# Fitting a nanobody to the charged helices of a uL30-like protein

How can a binder grip a surface where carboxylates and lysines lie beside exposed leucines? Covering the leucines also draws water away from their charged neighbors, which then need polar partners. This helical site belongs to a DPANN-group protein containing a ferredoxin-like domain resembling large ribosomal subunit protein uL30.

Target sequence: MEKVAVVLIRSRIGTDIRIKDALDRLSLRKKMVCSVFDKSPSLMGMLERVKDYATYGEISDETFKLLSEKRKDRKAGSGSKSSVFFLAPPKGGFERKGIKVPFSNGGVLGYRKEKMNDLILKMI

Starting nanobody: QVQLQESGGGLVQAGGSLRLSCTTSGFTSDYYLLSWFRQAPGEEREFVGAILSGGTIRYYADSVKGRFTISRDNAKNTFYLQMNSLKTEDTAVYYCAAKEISYSGRRDPSVYRYWGQGTQVTVSS

Predicted starting complex, target first:
Amino acid sequence: MEKVAVVLIRSRIGTDIRIKDALDRLSLRKKMVCSVFDKSPSLMGMLERVKDYATYGEISDETFKLLSEKRKDRKAGSGSKSSVFFLAPPKGGFERKGIKVPFSNGGVLGYRKEKMNDLILKMI
Amino acid sequence: QVQLQESGGGLVQAGGSLRLSCTTSGFTSDYYLLSWFRQAPGEEREFVGAILSGGTIRYYADSVKGRFTISRDNAKNTFYLQMNSLKTEDTAVYYCAAKEISYSGRRDPSVYRYWGQGTQVTVSS
Repeated sequence: MEKVAVVLIRSRIGTDIRIKDALDRLSLRKKMVCSVFDKSPSLMGMLERVKDYATYGEISDETFKLLSEKRKDRKAGSGSKSSVFFLAPPKGGFERKGIKVPFSNGGVLGYRKEKMNDLILKMI
Repeated sequence: QVQLQESGGGLVQAGGSLRLSCTTSGFTSDYYLLSWFRQAPGEEREFVGAILSGGTIRYYADSVKGRFTISRDNAKNTFYLQMNSLKTEDTAVYYCAAKEISYSGRRDPSVYRYWGQGTQVTVSS
């Protein structure tokens, strides 16, 4: 099953209630928290709704296993289908244009497809 | 430039043991999947096993599980294939290979970017 990782990048303080609710459903309570889900159309739609606050993309089985080895899954043993990890800031920093600019324009936010693997590997 | 070099091949009797080494250099990433493949004459390259370079996770083909062990010495930039209880069907050229872990398909030779030149293992009855 293909997996998607999402990392909260921007503060959720001052966001409207609908954004906060979506982030809560994604278990993204504070910056640098990473949630991992099985890919689904409904998940991708929810991630689109929060794309101005988070970055996300597909990760390989090897990336997920390494992530799980290096970081504690905060939902382990809960019966949840998702996993949650507390990550460090990325080695070498984020993309040059910063945390308020989409990945497609040289920034951090939104969908980065398989490049999500590279980001996760810098944060573990 | 990434380079891989196998050593340790040779002739061994069935039931015997042999350890292959793969020396690595030139990696610019902290994480790679480091793998062994083998190829018997007239056959395609077959996945044998792998180790995730940044961790402790290992993978093995069913045909070698319990008999072969992969290990690594990061100080020497070398990973190993310990082959025990060898059978004549283990006779092949053995290759070490590496891929970025961003790509799926650990058992598929076509996704591996870097290869060694191979070392012959011959198991006599």

All structures and binding changes here are computed predictions, not experimental observations. Numbering runs sequentially along each chain, and residues are the nanobody's unless assigned to the target. Each step modifies the template, the best design so far.

## CDR1 and CDR2 along the helices

Problem 1. What does Tyr31→Asn do in CDR1?

Solution. Predicted affinity falls sharply. The tyrosine rests on target Leu66, Leu121 and Ile124, a nonpolar patch that a short amide is unlikely to span. The variant cannot be placed reliably, however, so the cause is uncertain.

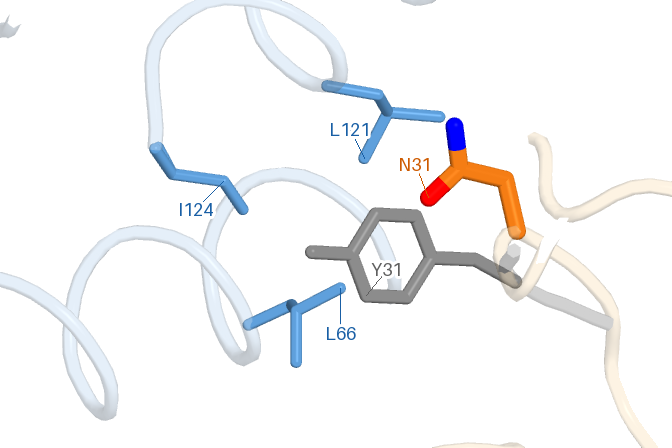
Tyr31→Asn overlaid on the template's pose near target Leu66, Leu121 and Ile124, with the old side chain gray, the new orange and target residues blue. Only one of the repeated predictions is pictured each time, with dashes for its possible hydrogen bonds; a bond that most other predictions lack is treated as absent in the text.

Problem 2. How does Ser29→Asp/Ile57→Thr fare across CDR1 and CDR2?

Solution. It is predicted to boost binding and becomes the template. Thr57 keeps isoleucine's contact with target Lys65 and adds backbone and side-chain hydrogen bonds to target Glu69, while Ile101 now reaches target Leu66. Position 29 makes no lasting contact either way, so the hydroxyl is a plausible explanation, though neither substitution is tested alone.

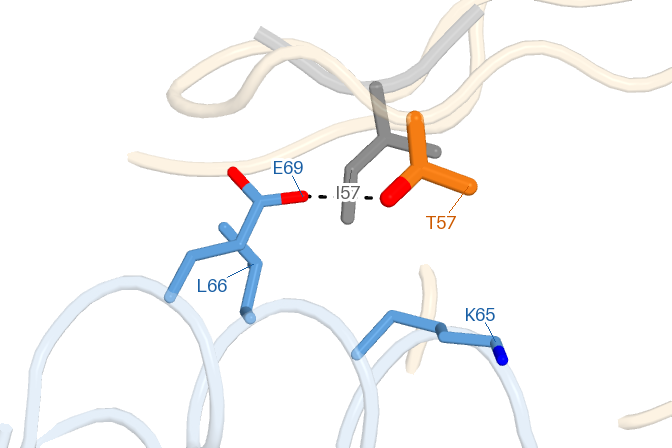
Ile57→Thr beside target Lys65, Leu66 and Glu69.

Problem 3. What does Tyr31→Asn do on this template?

Solution. The calculation again strongly disfavors it. The same ring leaves the same nonpolar patch, and no dependable binding mode emerges.

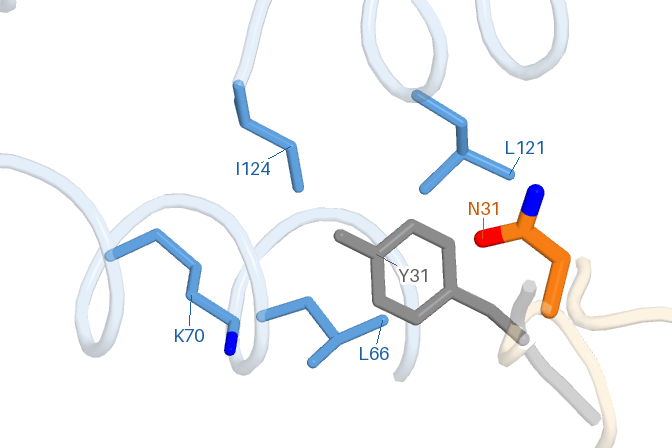
Tyr31→Asn overlaid near target Leu66, Lys70, Leu121 and Ile124.

Problem 4. What follows from Tyr59→Lys in CDR2?

Solution. It is predicted to be very harmful. Tyr59 hydrogen-bonds to target Asp61 and lies against target Glu62. Lysine might seem suited to these acids, yet the variant has no convincing placement, suggesting that charge cannot replace the ring and hydroxyl.

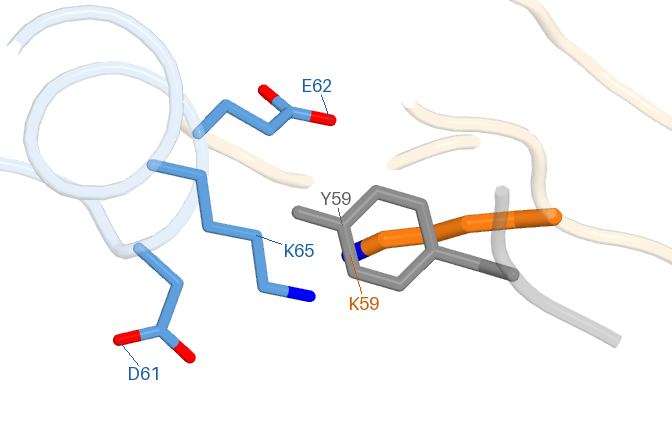
Tyr59→Lys beside target Asp61, Glu62 and Lys65.

Problem 5. What about Tyr31→Ile/Leu33→Tyr/Leu52→His/Gly55→Lys?

Solution. Predicted affinity drops steeply. Besides Tyr31's contacts, the template has Leu33 against target Glu62, Leu52 across target Glu62, Lys65 and Leu66, and Gly55 grazing the helix. Larger residues may crowd this region, but the modelled complex is too uncertain to assign blame.

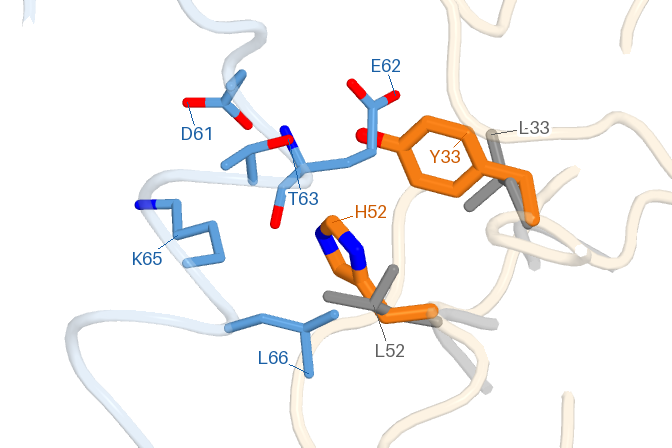
Leu52→His/Leu33→Tyr overlaid near target Glu62, Lys65 and Leu66.

Problem 6. How does Tyr31→Leu compare?

Solution. Predicted affinity rises, and Leu31 enters the template. Of tyrosine's nonpolar partners, leucine retains only target Leu121. The contacts do not explain the gain, but the ring is evidently dispensable.

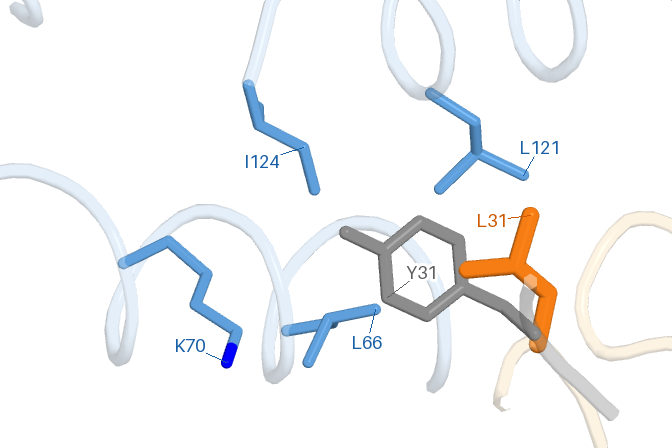
Tyr31→Leu beside target Leu66, Lys70, Leu121 and Ile124.

## CDR3 and its neighboring loops

Problem 7. What happens with Thr56→Ser/Thr57→Gly/Lys99→Arg/Val111→Thr?

Solution. The set is predicted to be highly deleterious. Both original threonines hydrogen-bond to target Glu69, Lys99 forms a salt bridge with target Glu62, and Val111 has no regular partner. The variant's position is unresolved, perhaps because these polar links are disturbed.

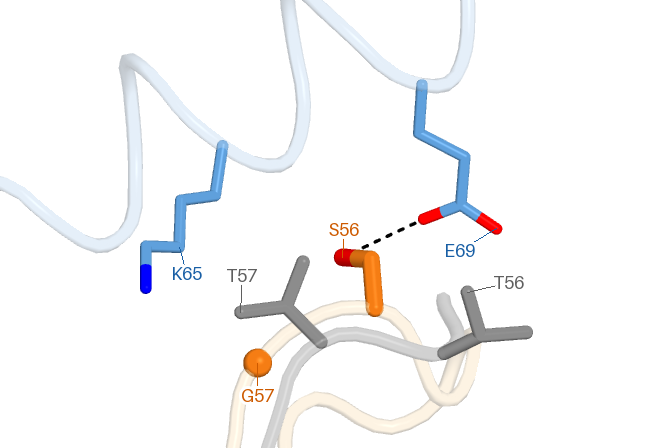
Thr56→Ser/Thr57→Gly beside target Lys65 and Glu69.

Problem 8. And with Thr56→Ser/Thr57→Gly/Ser102→Ala/Arg106→Lys?

Solution. This step is predicted to diminish binding greatly. In the template, Ser102 touches target Asn117 and makes a backbone hydrogen bond there, while Arg106 pairs with target Glu62. No trustworthy complex results. The CDR2 substitutions shared with the previous step are suspects, although they are not isolated.

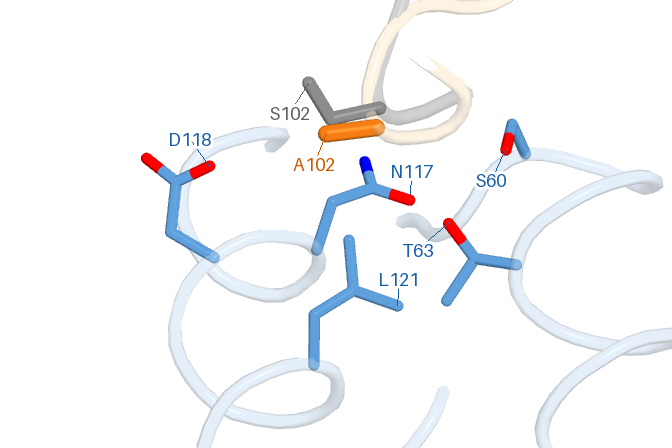
Ser102→Ala overlaid near target Ser60, Asn117 and Asp118.

Problem 9. Where does Leu52→Ile/Gly54→Ile/Glu100→Ser/Ser110→Ala lead?

Solution. Predicted affinity falls. Ile52, branching closer to the backbone, loses target Lys65. Ile54 meets target Leu66 but gives up glycine's backbone hydrogen bond to target Lys70. Positions 100 and 110 stay unengaged, so CDR2 is the likelier cause.

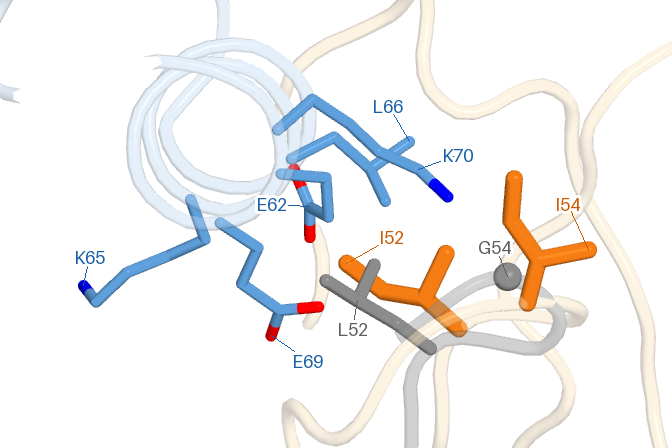
Leu52→Ile/Gly54→Ile beside target Glu62, Lys65, Leu66 and Lys70.

Problem 10. What is the effect of Leu31→Asn/Ser53→Lys?

Solution. The pair is strongly disfavored by the calculation. Position 31 still touches target Leu121, and position 53 remains without a steady partner. The cost may be indirect: although Tyr103 gains contact with target Glu114, hydrogen bonds are lost from Thr56, Ile101 and Ser102 to target Glu69, Ser60 and Asn117, respectively.

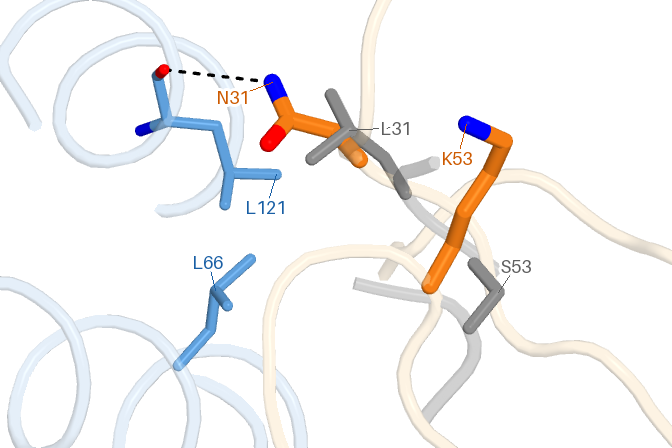
Leu31→Asn/Ser53→Lys with target Leu66 and Leu121.

Problem 11. What does Asp108→Asn do in CDR3?

Solution. Predicted affinity plunges, and the nanobody finds no clear seat. The substitution removes a charge, but Asp108 has no persistent target contact, so the interface offers no explanation.

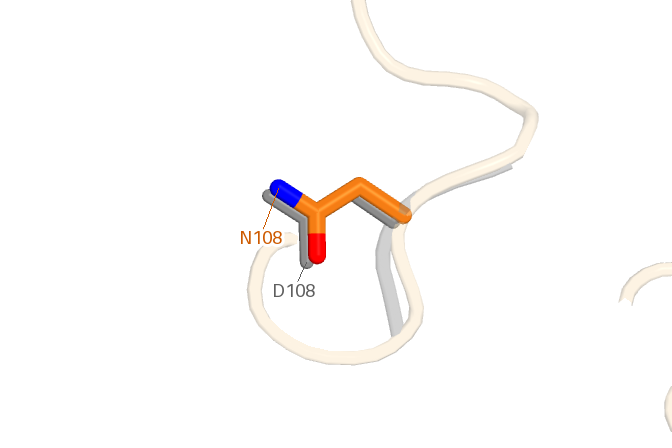
Asp108→Asn overlaid on the template's pose, with no target residue close enough to draw.

Problem 12. How does Leu31→Asn/Leu52→Ile fare?

Solution. It is predicted to be severely harmful. The leucines cover target Leu121 and the area around target Leu66. Changing polarity and branching together may loosen that fit, though no reliable structure confirms this.

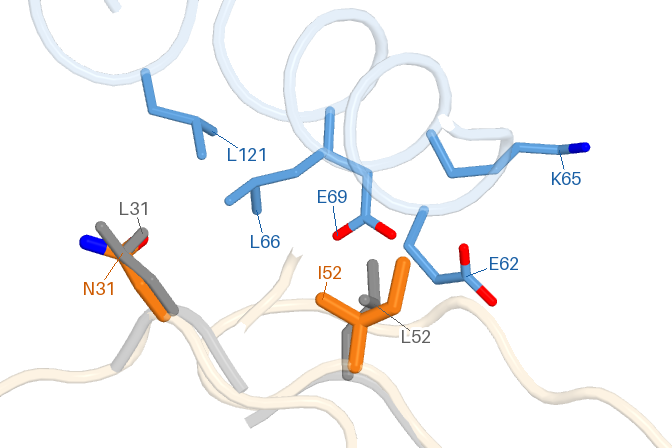
Leu31→Asn/Leu52→Ile overlaid near target Glu62, Lys65, Leu66 and Leu121.

Problem 13. What comes of Leu31→Tyr/Thr57→Gly/Ser102→Gly/Arg106→Lys?

Solution. Predicted affinity falls a long way. Tyr31 regains its broad nonpolar contact and Lys106 keeps the salt bridge to target Glu62. However, Gly57 and Gly102 merely brush the surface, losing hydrogen bonds to target Glu69 and Asn117. Those from Tyr59 to target Asp61 and Ile101 to target Ser60 also vanish, perhaps because glycine slackens the loops.

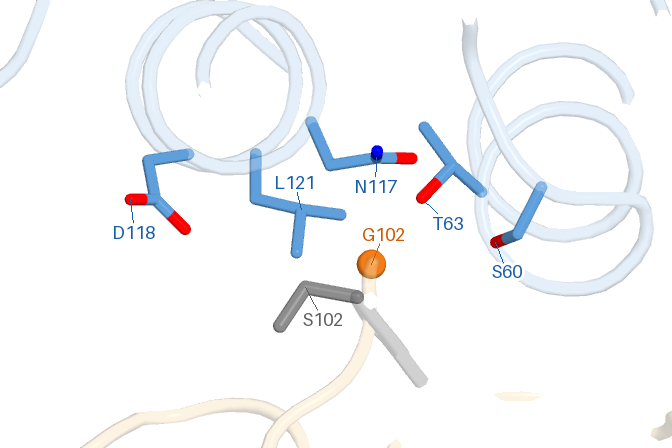
Ser102→Gly beside target Ser60, Asn117 and Asp118.

## The CDR2 turn and the interface rim

Problem 14. What results from Gly54→Trp/Gly55→His/Thr57→His/Tyr103→Leu?

Solution. The calculation heavily disfavors it and yields no credible arrangement. Tyr103 has no steady contact in the template, whereas Gly54 and Thr57 hydrogen-bond to target Lys70 and Glu69, with Gly55 close by. Bulky rings probably fit this turn poorly.

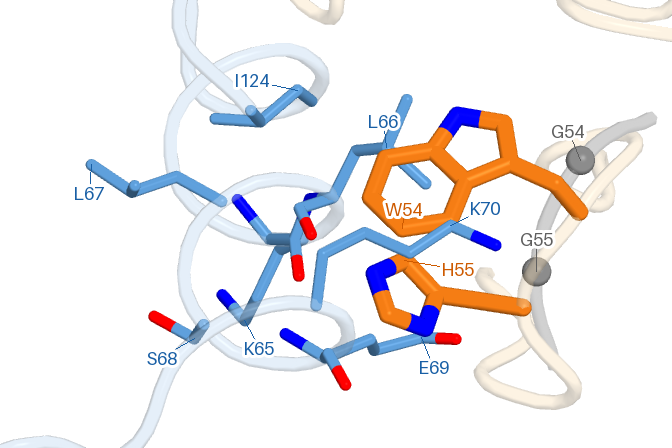
Gly54→Trp/Gly55→His overlaid near target Leu66, Glu69 and Lys70.

Problem 15. What about Leu31→Asn/Arg58→Thr/Glu100→Ser/Asp108→Asn?

Solution. The set is predicted to be beneficial and becomes the template. Asn31 keeps contact with target Leu121, and Ile101 gains a backbone hydrogen bond to target Thr63. Positions 58, 100 and 108 have no stable target partners before or after. Since Asn31 and Asn108 both appear in disfavored variants, their effects seem to depend on context, possibly through loop shape or charge balance.

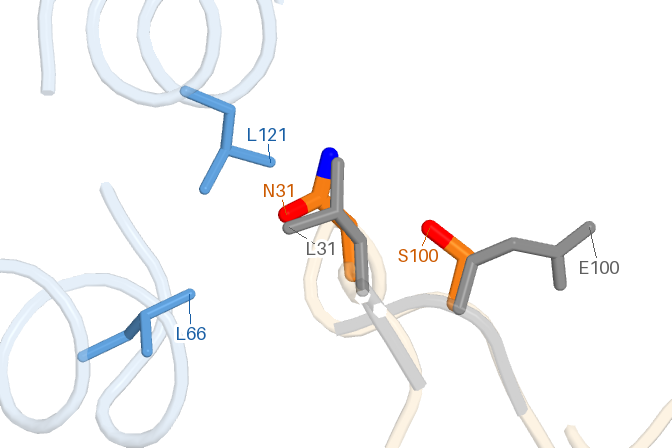
Leu31→Asn/Glu100→Ser with target Leu66 and Leu121.

Problem 16. What does Gly54→Ile do alone?

Solution. It is predicted to diminish binding sharply. Isoleucine lies against target Leu66, Glu69 and Lys70, but the backbone hydrogen bond to that lysine disappears. So do Thr56's hydrogen bonds and Thr57's backbone bond to target Glu69. The added bulk probably props the turn away from the helix.

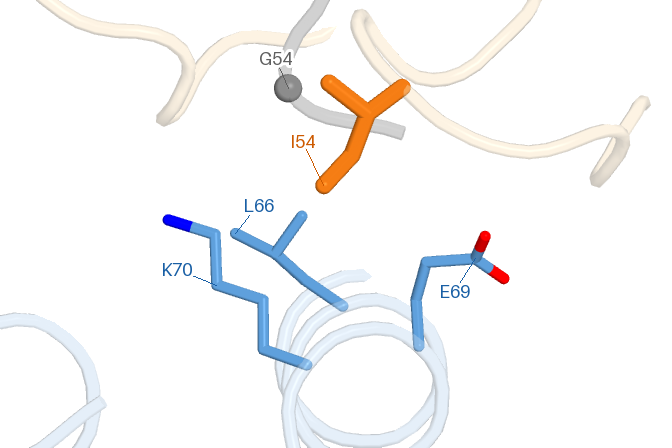
Gly54→Ile beside target Leu66, Glu69 and Lys70.

Problem 17. How does Thr56→Lys/Tyr59→Asn compare?

Solution. The pair is predicted to be strongly deleterious, and the template stands. It removes the hydroxyl facing target Glu69 and the phenol engaging target Asp61 and Glu62. With the variant's placement uncertain, either loss could be responsible.

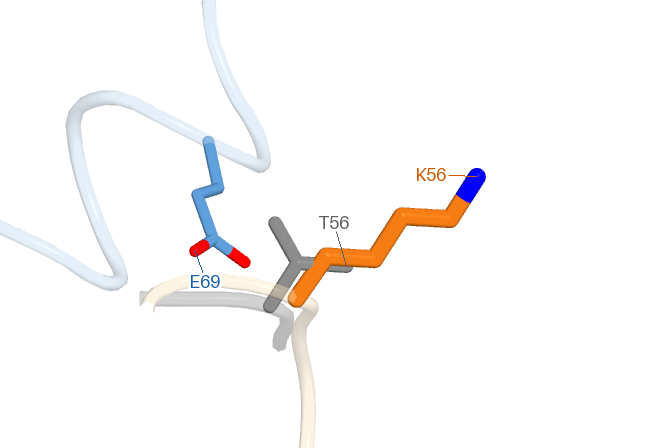
Thr56→Lys beside target Glu69.

## The whole interface

The best design comes from step 15 and carries Ser29→Asp/Tyr31→Asn/Ile57→Thr/Arg58→Thr/Glu100→Ser/Asp108→Asn. Its predicted binding is far better than the starting nanobody's, and its interface is modelled with confidence.

Final sequence: QVQLQESGGGLVQAGGSLRLSCTTSGFTDDNYLLSWFRQAPGEEREFVGAILSGGTTTYYADSVKGRFTISRDNAKNTFYLQMNSLKTEDTAVYYCAAKSISYSGRRNPSVYRYWGQGTQVTVSS

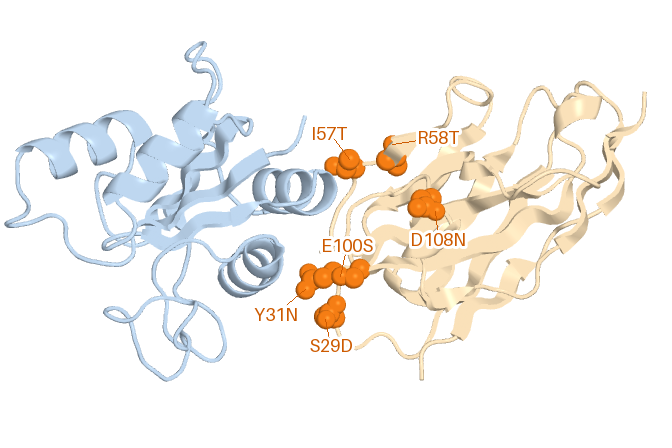
The final complex, with the target pale blue, the nanobody pale orange and side chains that differ from the start as orange spheres.

The predictions favor a compact, hydrogen-bonding CDR2 turn: glycine at 54 beside target Lys70, and threonines at 56 and 57 facing target Glu69. Nonpolar Leu52 and Ile101 cover target Leu66, while Leu33, Tyr59 and the cations Lys99 and Arg106 surround the target's acidic Asp61 and Glu62. Ile101 adds backbone hydrogen bonds to target Ser60 and Thr63, and small, polar Ser102 serves target Asn117 and Asp118. At position 31, over target Leu121, leucine is preferred to tyrosine, and asparagine is accepted in only one combination tried.

The predictions argue against bulk at 54, lysine at 59 and, on evidence from combined substitutions only, glycine at 57 or 102. They favor preserving the hydrogen bonds along the helices over gaining nonpolar contact at their expense.